Our target is the iron-sulfur cluster assembly protein from Desmospora.

Target sequence: MEVIIEPNTHQRLMECRPTTDAALRLAALHEGCGCGATLLYEMNWDLPQPDDLRQEVGSITVVVDRESALYFDSTLQVEHLPDANGFSLKSANQIYLSNTAL

Starting antibody Fv, numbered sequentially along each chain: VH: EVQLLESGGGLVQPGGSLRLSCAASGFTFNNVLMSWVRQAPGKGLELVSDIWIFGSNPATYYSDSVKDRFTISRDDSKNTLYLQMNSLRAEDTAVYYCTVQYKIDRYYWGQGTLVTVSS VL: DIQLTQSPSSLSASVGDRVTITCRASQSLEHKGGYSLHWYQQKPGKAPKLLIYRASSLQSGVPSRFSGSGSGTDFTLTISSLQPEDFATYYCQHFSNKSFTFGGGTKVEIK

This is the structural model for those sequences.
């Protein structure tokens, strides 16, 4: 999985980051019964865990657990949305989060 | 289409070494989970090692049975996964499968390569 | 570390029979509301083939006579009407941050 963060978005993420040790966590969550479960996605600041998959995008560390990683496409883009005061997470094929606060 | 081709298996004496290769095609080689899974004759499946490519950072795992003897690696320029097997033992005799998974429902296996460790 | 126990280790059945195979985990396989428990079919001399992922989701190209169910620690693969081509060994498999584990397998013999 490759995460792309444009320079302007990167700068905004640095301004929002709660501590220098915080990482940007991507997660997939299941809601509903096992036979009809719906996938929901999360992007939030979190402390890295020993078994996380990690990559550095400039000064931002991105983490994902191994199970969650299988629900994302191979290339992801994080974008700052100035008008909505939030961020999006998407791939070429899917919008995972149209707007989320960090 | 995803294709995985293992090579490098053969007959080797105990204490010897082999290097397995897995040539991969039909997917973007970066940011995928790749594994070596083995099956001893007449036995079940056992994970040997895996490597997850995440950006430029590999994350590796080894089963306890092979830790410190086997090394998983990759060459992105050749789209190839490797397993360096040192200090081979009779219990390492198995068919070794290369696998790739890049989505929960996108999980693919090679044909396997036989490793026989005997005197 | 999570252990997977399959039952039975082998069975014989006739064409058209309903076949049920179980997989029990040493601890819950729940992760963020889902279950990372998968089922594979392996025919002699062939690589394993994914049948069911996430306990109950049917892989593309797999006949609808295959189904998966279960939650927590107890999972089931069902073949509703056994066909001659279903002669194989079936494995459950769990994948998580700390565990990549196969069950011991269930050999299904026709007749």
């Amino acid at each position: 999985m490759e995460v792309i963060i444009e320079p302007n978005t990167h700068q905004r993420l640095m301004e929002c980051r709660p501590t220098t040790d915080a990482a940007l966590r991507l997660a997939a969550l299941h809601e509903g019964c096992g036979c009809g479960a719906t996938l929901l996605y999360e992007m939030n600041w979190d402390l890295p865990q020993p078994d996380d998959l990690r990559q550095e995008v400039g000064s931002i560390t991105v983490v994902v657990d191994r199970e969650s990683a299988l629900y994302f496409d191979s290339t992801l883009q994080v974008e700052h949305l100035p008008d909505a005061n939030g961020f999006s997470l998407k791939s070429a094929n899917q919008i995972y989060l149209s707007n989320t606060a960090l | 289409e995803v294709q995985l081709l293992e090579s490098g298996g053969g007959l080797v004496q105990p204490g010897g070494s082999l290097r397995l290769s897995c040539a991969a095609s039909g997917f973007t080689f970066n940011n995928v989970l790749m594994s070596w899974v083995r099956q001893a004759p007449g036995k079940g499946l056992e994970l040997v090692s895996d490597i997850w490519i995440f950006g430029s950072n590999p994350a590796t795992y080894y089963s306890d049975s092979v830790k410190d003897r086997f090394t998983i690696s990759r060459d992105d320029s050749k789209n190839t996964l490797y397993l360096q097997m040192n200090s081979l033992r009779a219990e390492d005799t198995a068919v070794y499968y290369c696998t790739v998974q890049y989505k929960i429902d996108r999980y693919y296996w090679g044909q396997g390569t036989l490793v026989t460790v005997s005197s | 570390d999570i252990q997977l126990t399959q039952s039975p280790s082998s069975l014989s059945a006739s064409v058209g029979d309903r076949v049920t195979i179980t997989c029990r985990a040493s601890q819950s396989l729940e992760h963020k509301g889902g279950y990372s428990l998968h089922w594979y079919q392996q025919k002699p001399g062939k690589a394993p083939k994914l049948l069911i992922y996430r306990a109950s989701s049917l892989q593309s190209g797999v006949p609808s006579r295959f189904s998966g169910s279960g939650s927590g620690t107890d999972f089931t693969l069902t073949i509703s009407s056994l066909q001659p081509e279903d002669f194989a060994t079936y494995y459950c498999q769990h994948f998580s941050n700390k565990s990549f584990t196969f069950g011991g397998g269930t050999k299904v013999e026709i007749k």

Every structure and outcome here is a computed prediction about the interface, not a measurement.

## Design 1

We begin with light-chain Gly33Arg, and predicted binding falls below that of the starting antibody. This CDR-L1 glycine only grazes target His30. With arginine, the model cannot place the antibody reliably, perhaps because the loop needs glycine's small size or flexibility. We keep glycine.

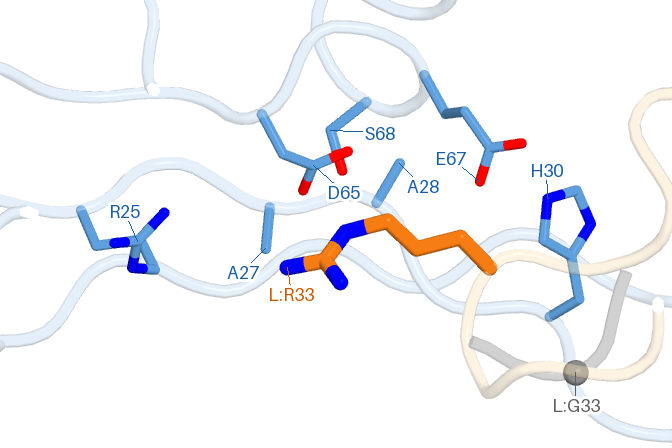
Light-chain Gly33Arg laid onto the earlier pose near target Arg25, His30 and Asp65, with the old residue gray, the new orange and the target blue. Only one of the repeated predictions is pictured each time, with dashes for its possible hydrogen bonds; the discussion ignores those that don't recur across predictions.

## Design 2

Following heavy-chain Asn57Thr, the antibody is expected to bind about as tightly as before. In CDR-H2, asparagine hydrogen-bonds to the backbone of target Arg54. Threonine makes no lasting contact, and light-chain His31 also loses its bond to target Glu67. Both bonds seem dispensable, but with nothing gained, asparagine stays.

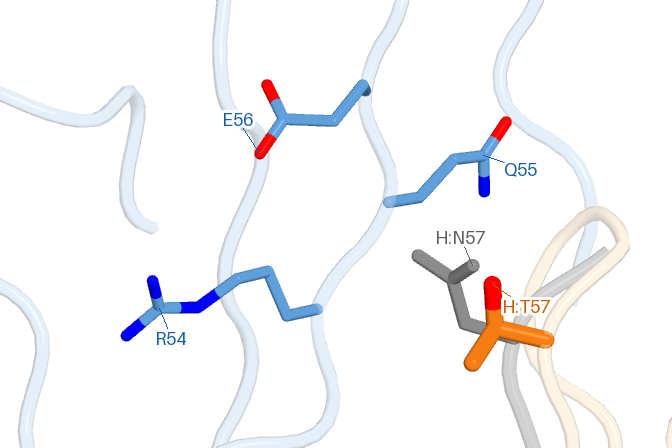
Heavy-chain Asn57Thr beside target Arg54, Gln55 and Glu56.

## Design 3

Next come heavy-chain Gly55Asp/Asn57Lys and light-chain Asn97Asp, and predicted affinity decreases. The original residues hydrogen-bond to the target backbone at Met1, Arg54 and Arg66, respectively; the variant has no trustworthy pose. Light-chain Asn97 also lies against target Asp65, so aspartate might be repelled there, though we cannot single out one mutation. We drop all three.

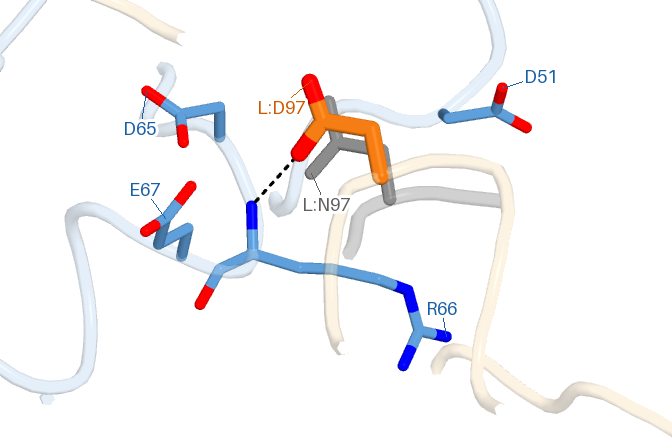
Light-chain Asn97Asp with target Asp51, Asp65, Arg66 and Glu67.

## Design 4

Per the model, light-chain Ser56Thr moves binding neither up nor down. This CDR-L2 serine just brushes target Gly34 and Cys35, and threonine holds no steady contact. The position is probably too peripheral for an extra methyl to matter, and we leave it as serine.

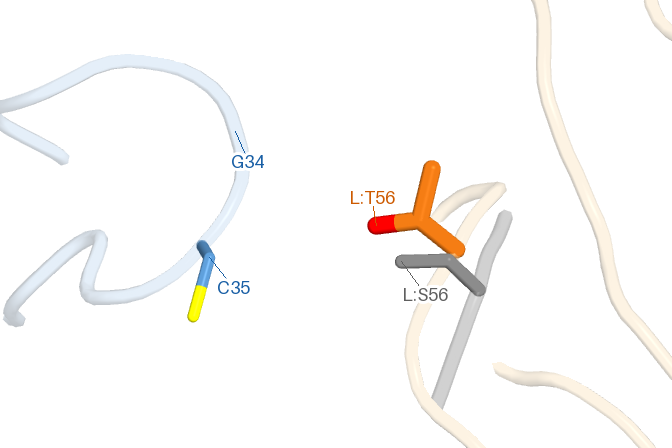
Light-chain Ser56Thr near target Gly34 and Cys35.

## Design 5

With heavy-chain Asn57Ile and light-chain Ser96Tyr, the antibody is predicted to bind far less tightly, and its placement becomes uncertain. The CDR-L3 serine rests against target Glu67, where a ring may not fit. Threonine was tolerated at heavy-chain 57, which points suspicion toward the tyrosine without clearing isoleucine. Neither is kept.

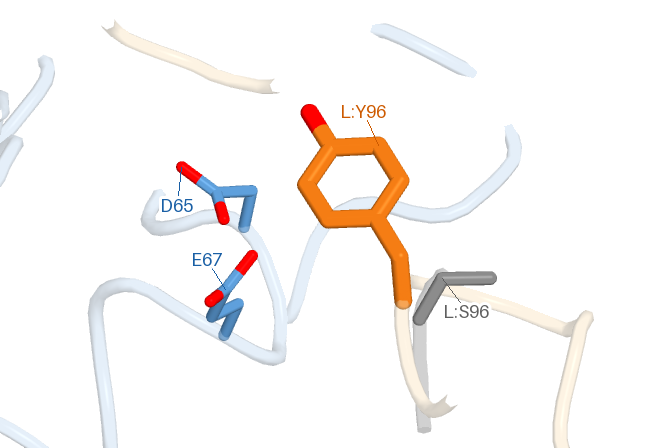
Light-chain Ser96Tyr beside target Asp65 and Glu67.

## Design 6

Computed affinity after heavy-chain Phe54Gln/Ile104Tyr drops sharply, and no convincing pose emerges. Phe54 sits among target Met1, Leu53, Arg54, Gln55 and Val64, while Ile104, in CDR-H3, covers Leu70 and Tyr71 on the target's helix. Polar glutamine plausibly suits the first, largely greasy patch poorly, but the two effects cannot be separated. We discard both.

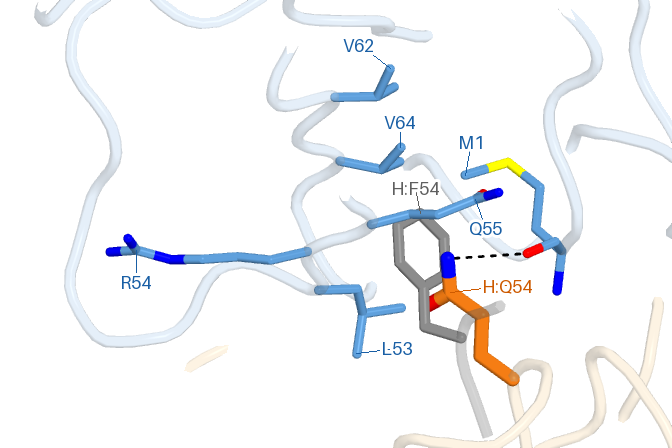
Heavy-chain Phe54Gln among target Met1, Leu53, Arg54, Gln55, Val62 and Val64.

## Design 7

Now take heavy-chain Trp52Phe with light-chain Gly34Ser/Ser96Phe: modelled binding moves steeply downward, with no dependable pose. Trp52 lies on target Leu53, Ala69 and Leu70, Gly34 skims target His30, and Ser96 meets target Glu67. An aromatic at light-chain 96 has now accompanied two large losses, which suggests crowding, though it was never tried alone. The starting antibody remains the best design so far.

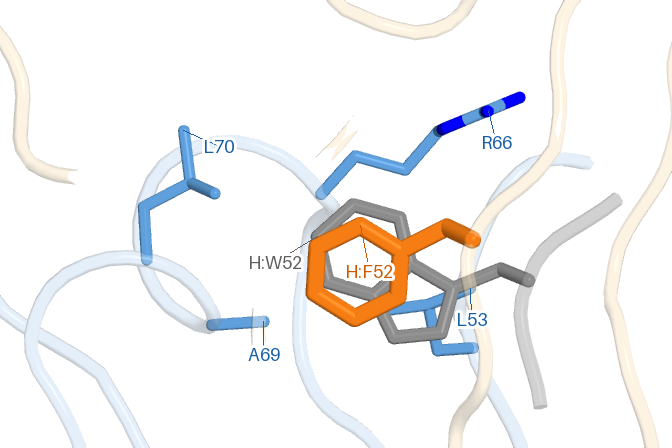
Heavy-chain Trp52Phe against target Leu53, Arg66, Ala69 and Leu70.

## Design 8

Following heavy-chain Lys103Arg, the antibody should, by prediction, bind about equally well. Both side chains form a salt bridge from CDR-H3 to target Asp73. The positive charge appears to matter more than the group carrying it, and we stay with lysine.

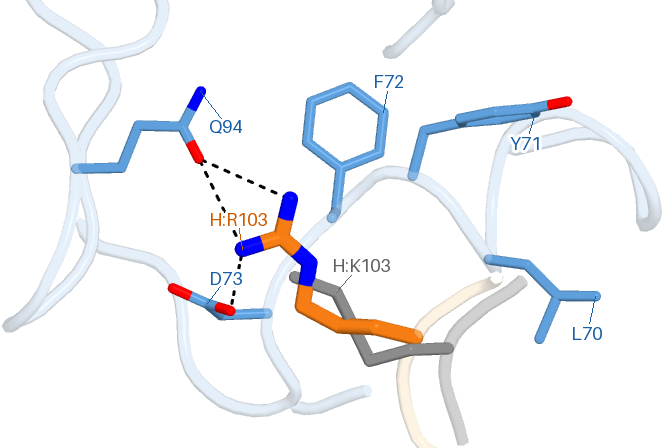
Heavy-chain Lys103Arg near target Leu70, Tyr71, Phe72, Asp73 and Gln94.

## Design 9

Predicted affinity with light-chain Phe95Tyr is maintained. Either ring, in CDR-L3, packs against target Arg66 and Leu70. Tyrosine adds a hydrogen bond to Arg66, and light-chain Asn97 reaches target Asp51. The new bond may only repay the cost of taking the hydroxyl out of water. Phenylalanine stays.

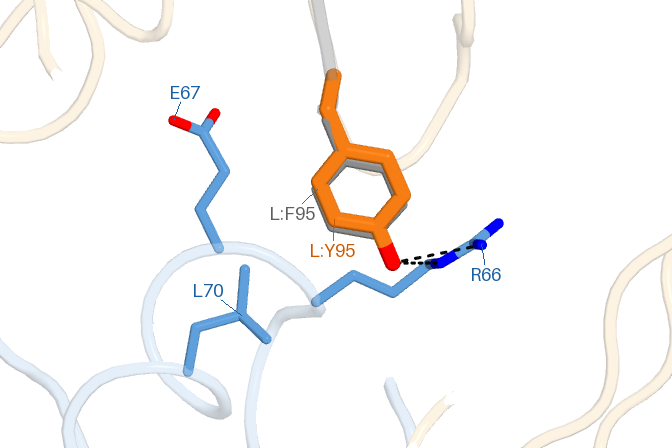
Light-chain Phe95Tyr with target Arg66, Glu67 and Leu70.

## Design 10

At the same position, light-chain Phe95Lys sends modelled binding far downward, and the complex can no longer be placed with confidence. Lysine removes the ring from target Leu70 and would bring a positive charge near target Arg66. Since tyrosine was tolerated, we infer that this site prefers an uncharged ring, and we keep phenylalanine.

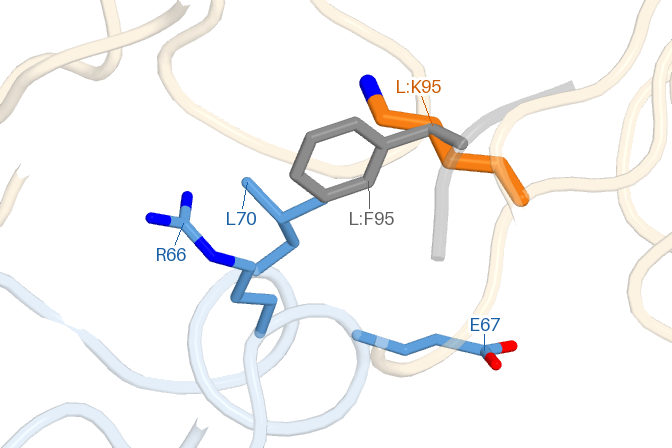
Light-chain Phe95Lys with target Arg66, Glu67 and Leu70.

## Design 11

With heavy-chain Tyr102Trp/Ile104Trp, the antibody is predicted to bind more tightly. Trp104 preserves isoleucine's backbone hydrogen bond to target Leu70 and its packing on Leu70 and Tyr71, and extends to Glu67. Trp102 only brushes target Leu70 and Phe72, much as tyrosine brushed Phe72. Light-chain Arg54 gains a hydrogen bond to target Tyr71, while heavy-chain Asn31 and light-chain His31 each lose one.

Broader coverage of the helix is a likely explanation, though neither mutation is isolated. It also suggests that bulk at 104 was not itself the trouble in design 6. We carry both tryptophans forward.

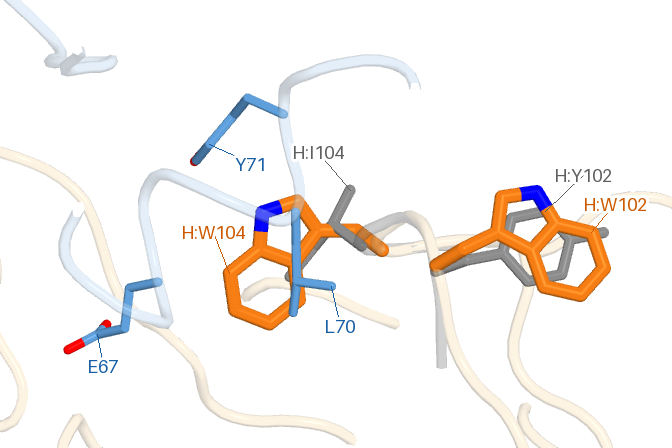
Heavy-chain Tyr102Trp/Ile104Trp near target Glu67, Leu70 and Tyr71.

## Design 12

On that background we add heavy-chain Trp52Met/Phe54Leu and light-chain Lys32Arg, and predicted affinity increases. Met52 holds target Leu53 and Arg66 but gives up Ala69 and Leu70. Leu54 touches the same residues as phenylalanine, so that patch apparently needs no ring.

In CDR-L1, Arg32 retains lysine's packing on target Ala27 and Leu29 and its backbone bond to His30. It adds a salt bridge to target Asp65, despite approaching the like-charged Arg25. Light-chain Ser96 and Asn97 also gain bonds to target Arg66 and Glu67, while heavy-chain Trp104 loses its backbone bond. The salt bridge may help, but the credit belongs to the set, which becomes the best design so far.

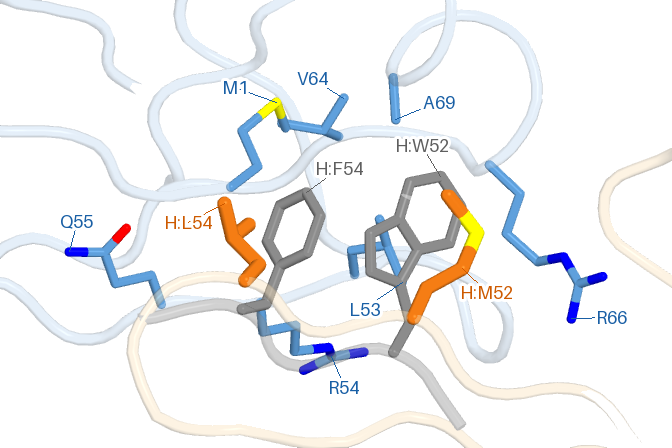
Heavy-chain Trp52Met/Phe54Leu against target Met1, Leu53, Gln55, Val64, Arg66 and Ala69.

## Design 13

Per the model, light-chain Arg32Asn/Ser57Met moves binding strongly downward. Asn32 hydrogen-bonds to target Ala28, His30, Asp65 and Ser68, but loses the salt bridge and the packing on Ala27. Met57 grazes target Cys35 and Ala37, where serine had no steady partner. Neutral hydrogen bonds seem a poor substitute for a long, charged side chain, although methionine may contribute. We keep neither.

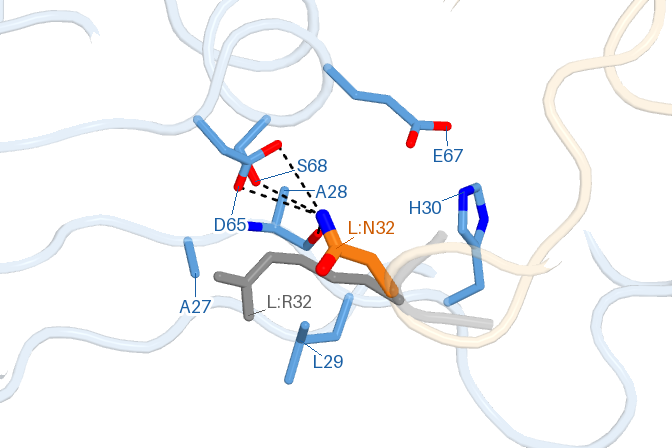
Light-chain Arg32Asn among target Ala27, Ala28, Leu29, His30, Asp65 and Ser68.

## Design 14

Following heavy-chain Asp50Gln and light-chain Arg54Leu/Ser57Leu, the antibody is expected to bind much less tightly. Gln50 reduces a salt bridge with target Arg66 to a hydrogen bond. Light-chain Leu54 rests on target His30, abandoning arginine's bond and packing with Tyr71, while position 57 still has no stable contact. Either of the first two changes could explain the loss, and all three are set aside.

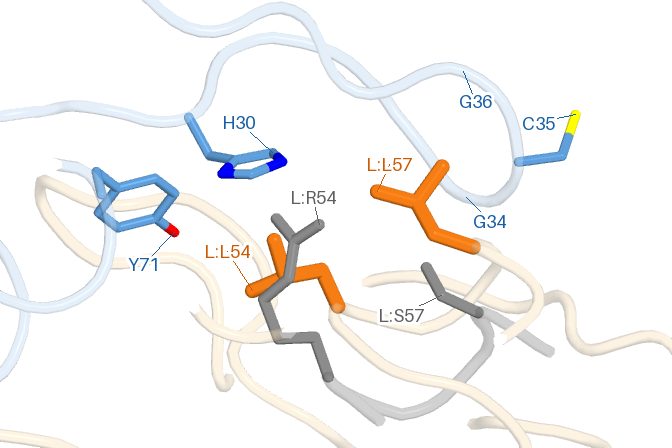
Light-chain Arg54Leu/Ser57Leu near target His30, Gly34, Cys35 and Tyr71.

## Design 15

Computed affinity after heavy-chain Asn31Pro increases over the best design so far. In this background, neither residue steadily touches the target, so direct contacts do not explain it. Proline may stiffen CDR-H1 in a useful shape. Elsewhere, heavy-chain Trp104 regains its backbone bond to target Leu70 and light-chain Phe95 reaches Glu67, while heavy-chain Lys103 leaves target Tyr71 and light-chain Ser36 releases Glu67. We keep the proline.

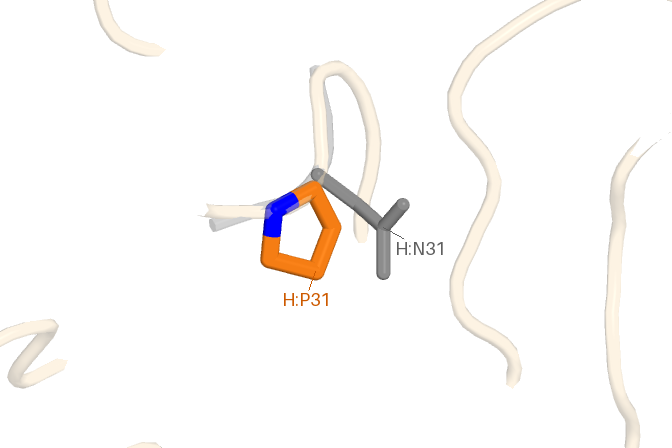
Heavy-chain Asn31Pro, with no target residue close enough to draw.

## Design 16

With heavy-chain Ile53Ser and light-chain Arg32Leu, modelled binding moves far downward. Ser53 preserves the backbone bond to target Met1. Leu32 keeps target Leu29 and His30, but loses Ala27 and the Asp65 salt bridge. As in design 13, escaping target Arg25 apparently does not compensate, though serine could also unsettle CDR-H2. Both mutations are dropped.

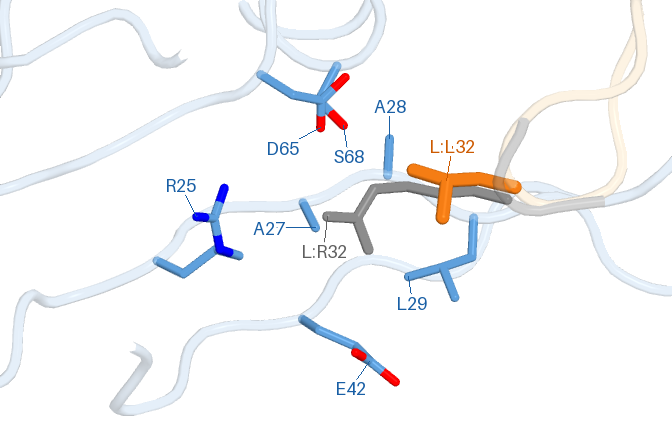
Light-chain Arg32Leu near target Arg25, Ala27, Leu29 and Asp65.

## What the predictions favor

Design 15 is the best overall, carrying heavy-chain Asn31Pro/Trp52Met/Phe54Leu/Tyr102Trp/Ile104Trp and light-chain Lys32Arg. Its pose is confident, and its predicted binding is far better than the start's.

Final sequence: VH: EVQLLESGGGLVQPGGSLRLSCAASGFTFNPVLMSWVRQAPGKGLELVSDIMILGSNPATYYSDSVKDRFTISRDDSKNTLYLQMNSLRAEDTAVYYCTVQWKWDRYYWGQGTLVTVSS VL: DIQLTQSPSSLSASVGDRVTITCRASQSLEHRGGYSLHWYQQKPGKAPKLLIYRASSLQSGVPSRFSGSGSGTDFTLTISSLQPEDFATYYCQHFSNKSFTFGGGTKVEIK

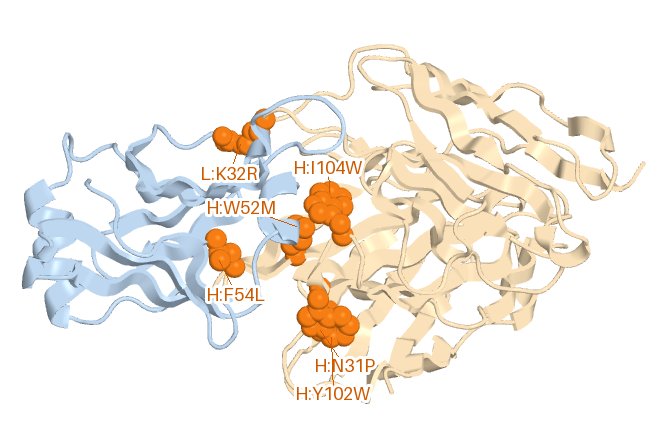
The final complex, with the target pale blue, the antibody pale orange and the changed side chains as orange spheres.

The predictions favor hydrophobic cover for the target's helix around Leu70 and Tyr71, from tryptophan at heavy-chain 104 and an uncharged ring at light-chain 95. On the neighboring patch around target Met1, Leu53 and Val64, they favor nonpolar side chains at heavy-chain 52 and 54, which need not be aromatic.

Around this core, they favor complementary charges: heavy-chain Asp50 for target Arg66, lysine or arginine at heavy-chain 103 for Asp73, and light-chain Arg32 for Asp65. Light-chain Arg54 stays against target Tyr71, and proline at heavy-chain 31 seems to help indirectly.

They argue against arginine at light-chain 33 and lysine at light-chain 95. Less certainly, because these mutations came in groups, they also argue against rings at light-chain 96, a polar residue at heavy-chain 54, and neutralizing heavy-chain Asp50 or light-chain Arg32 and Arg54.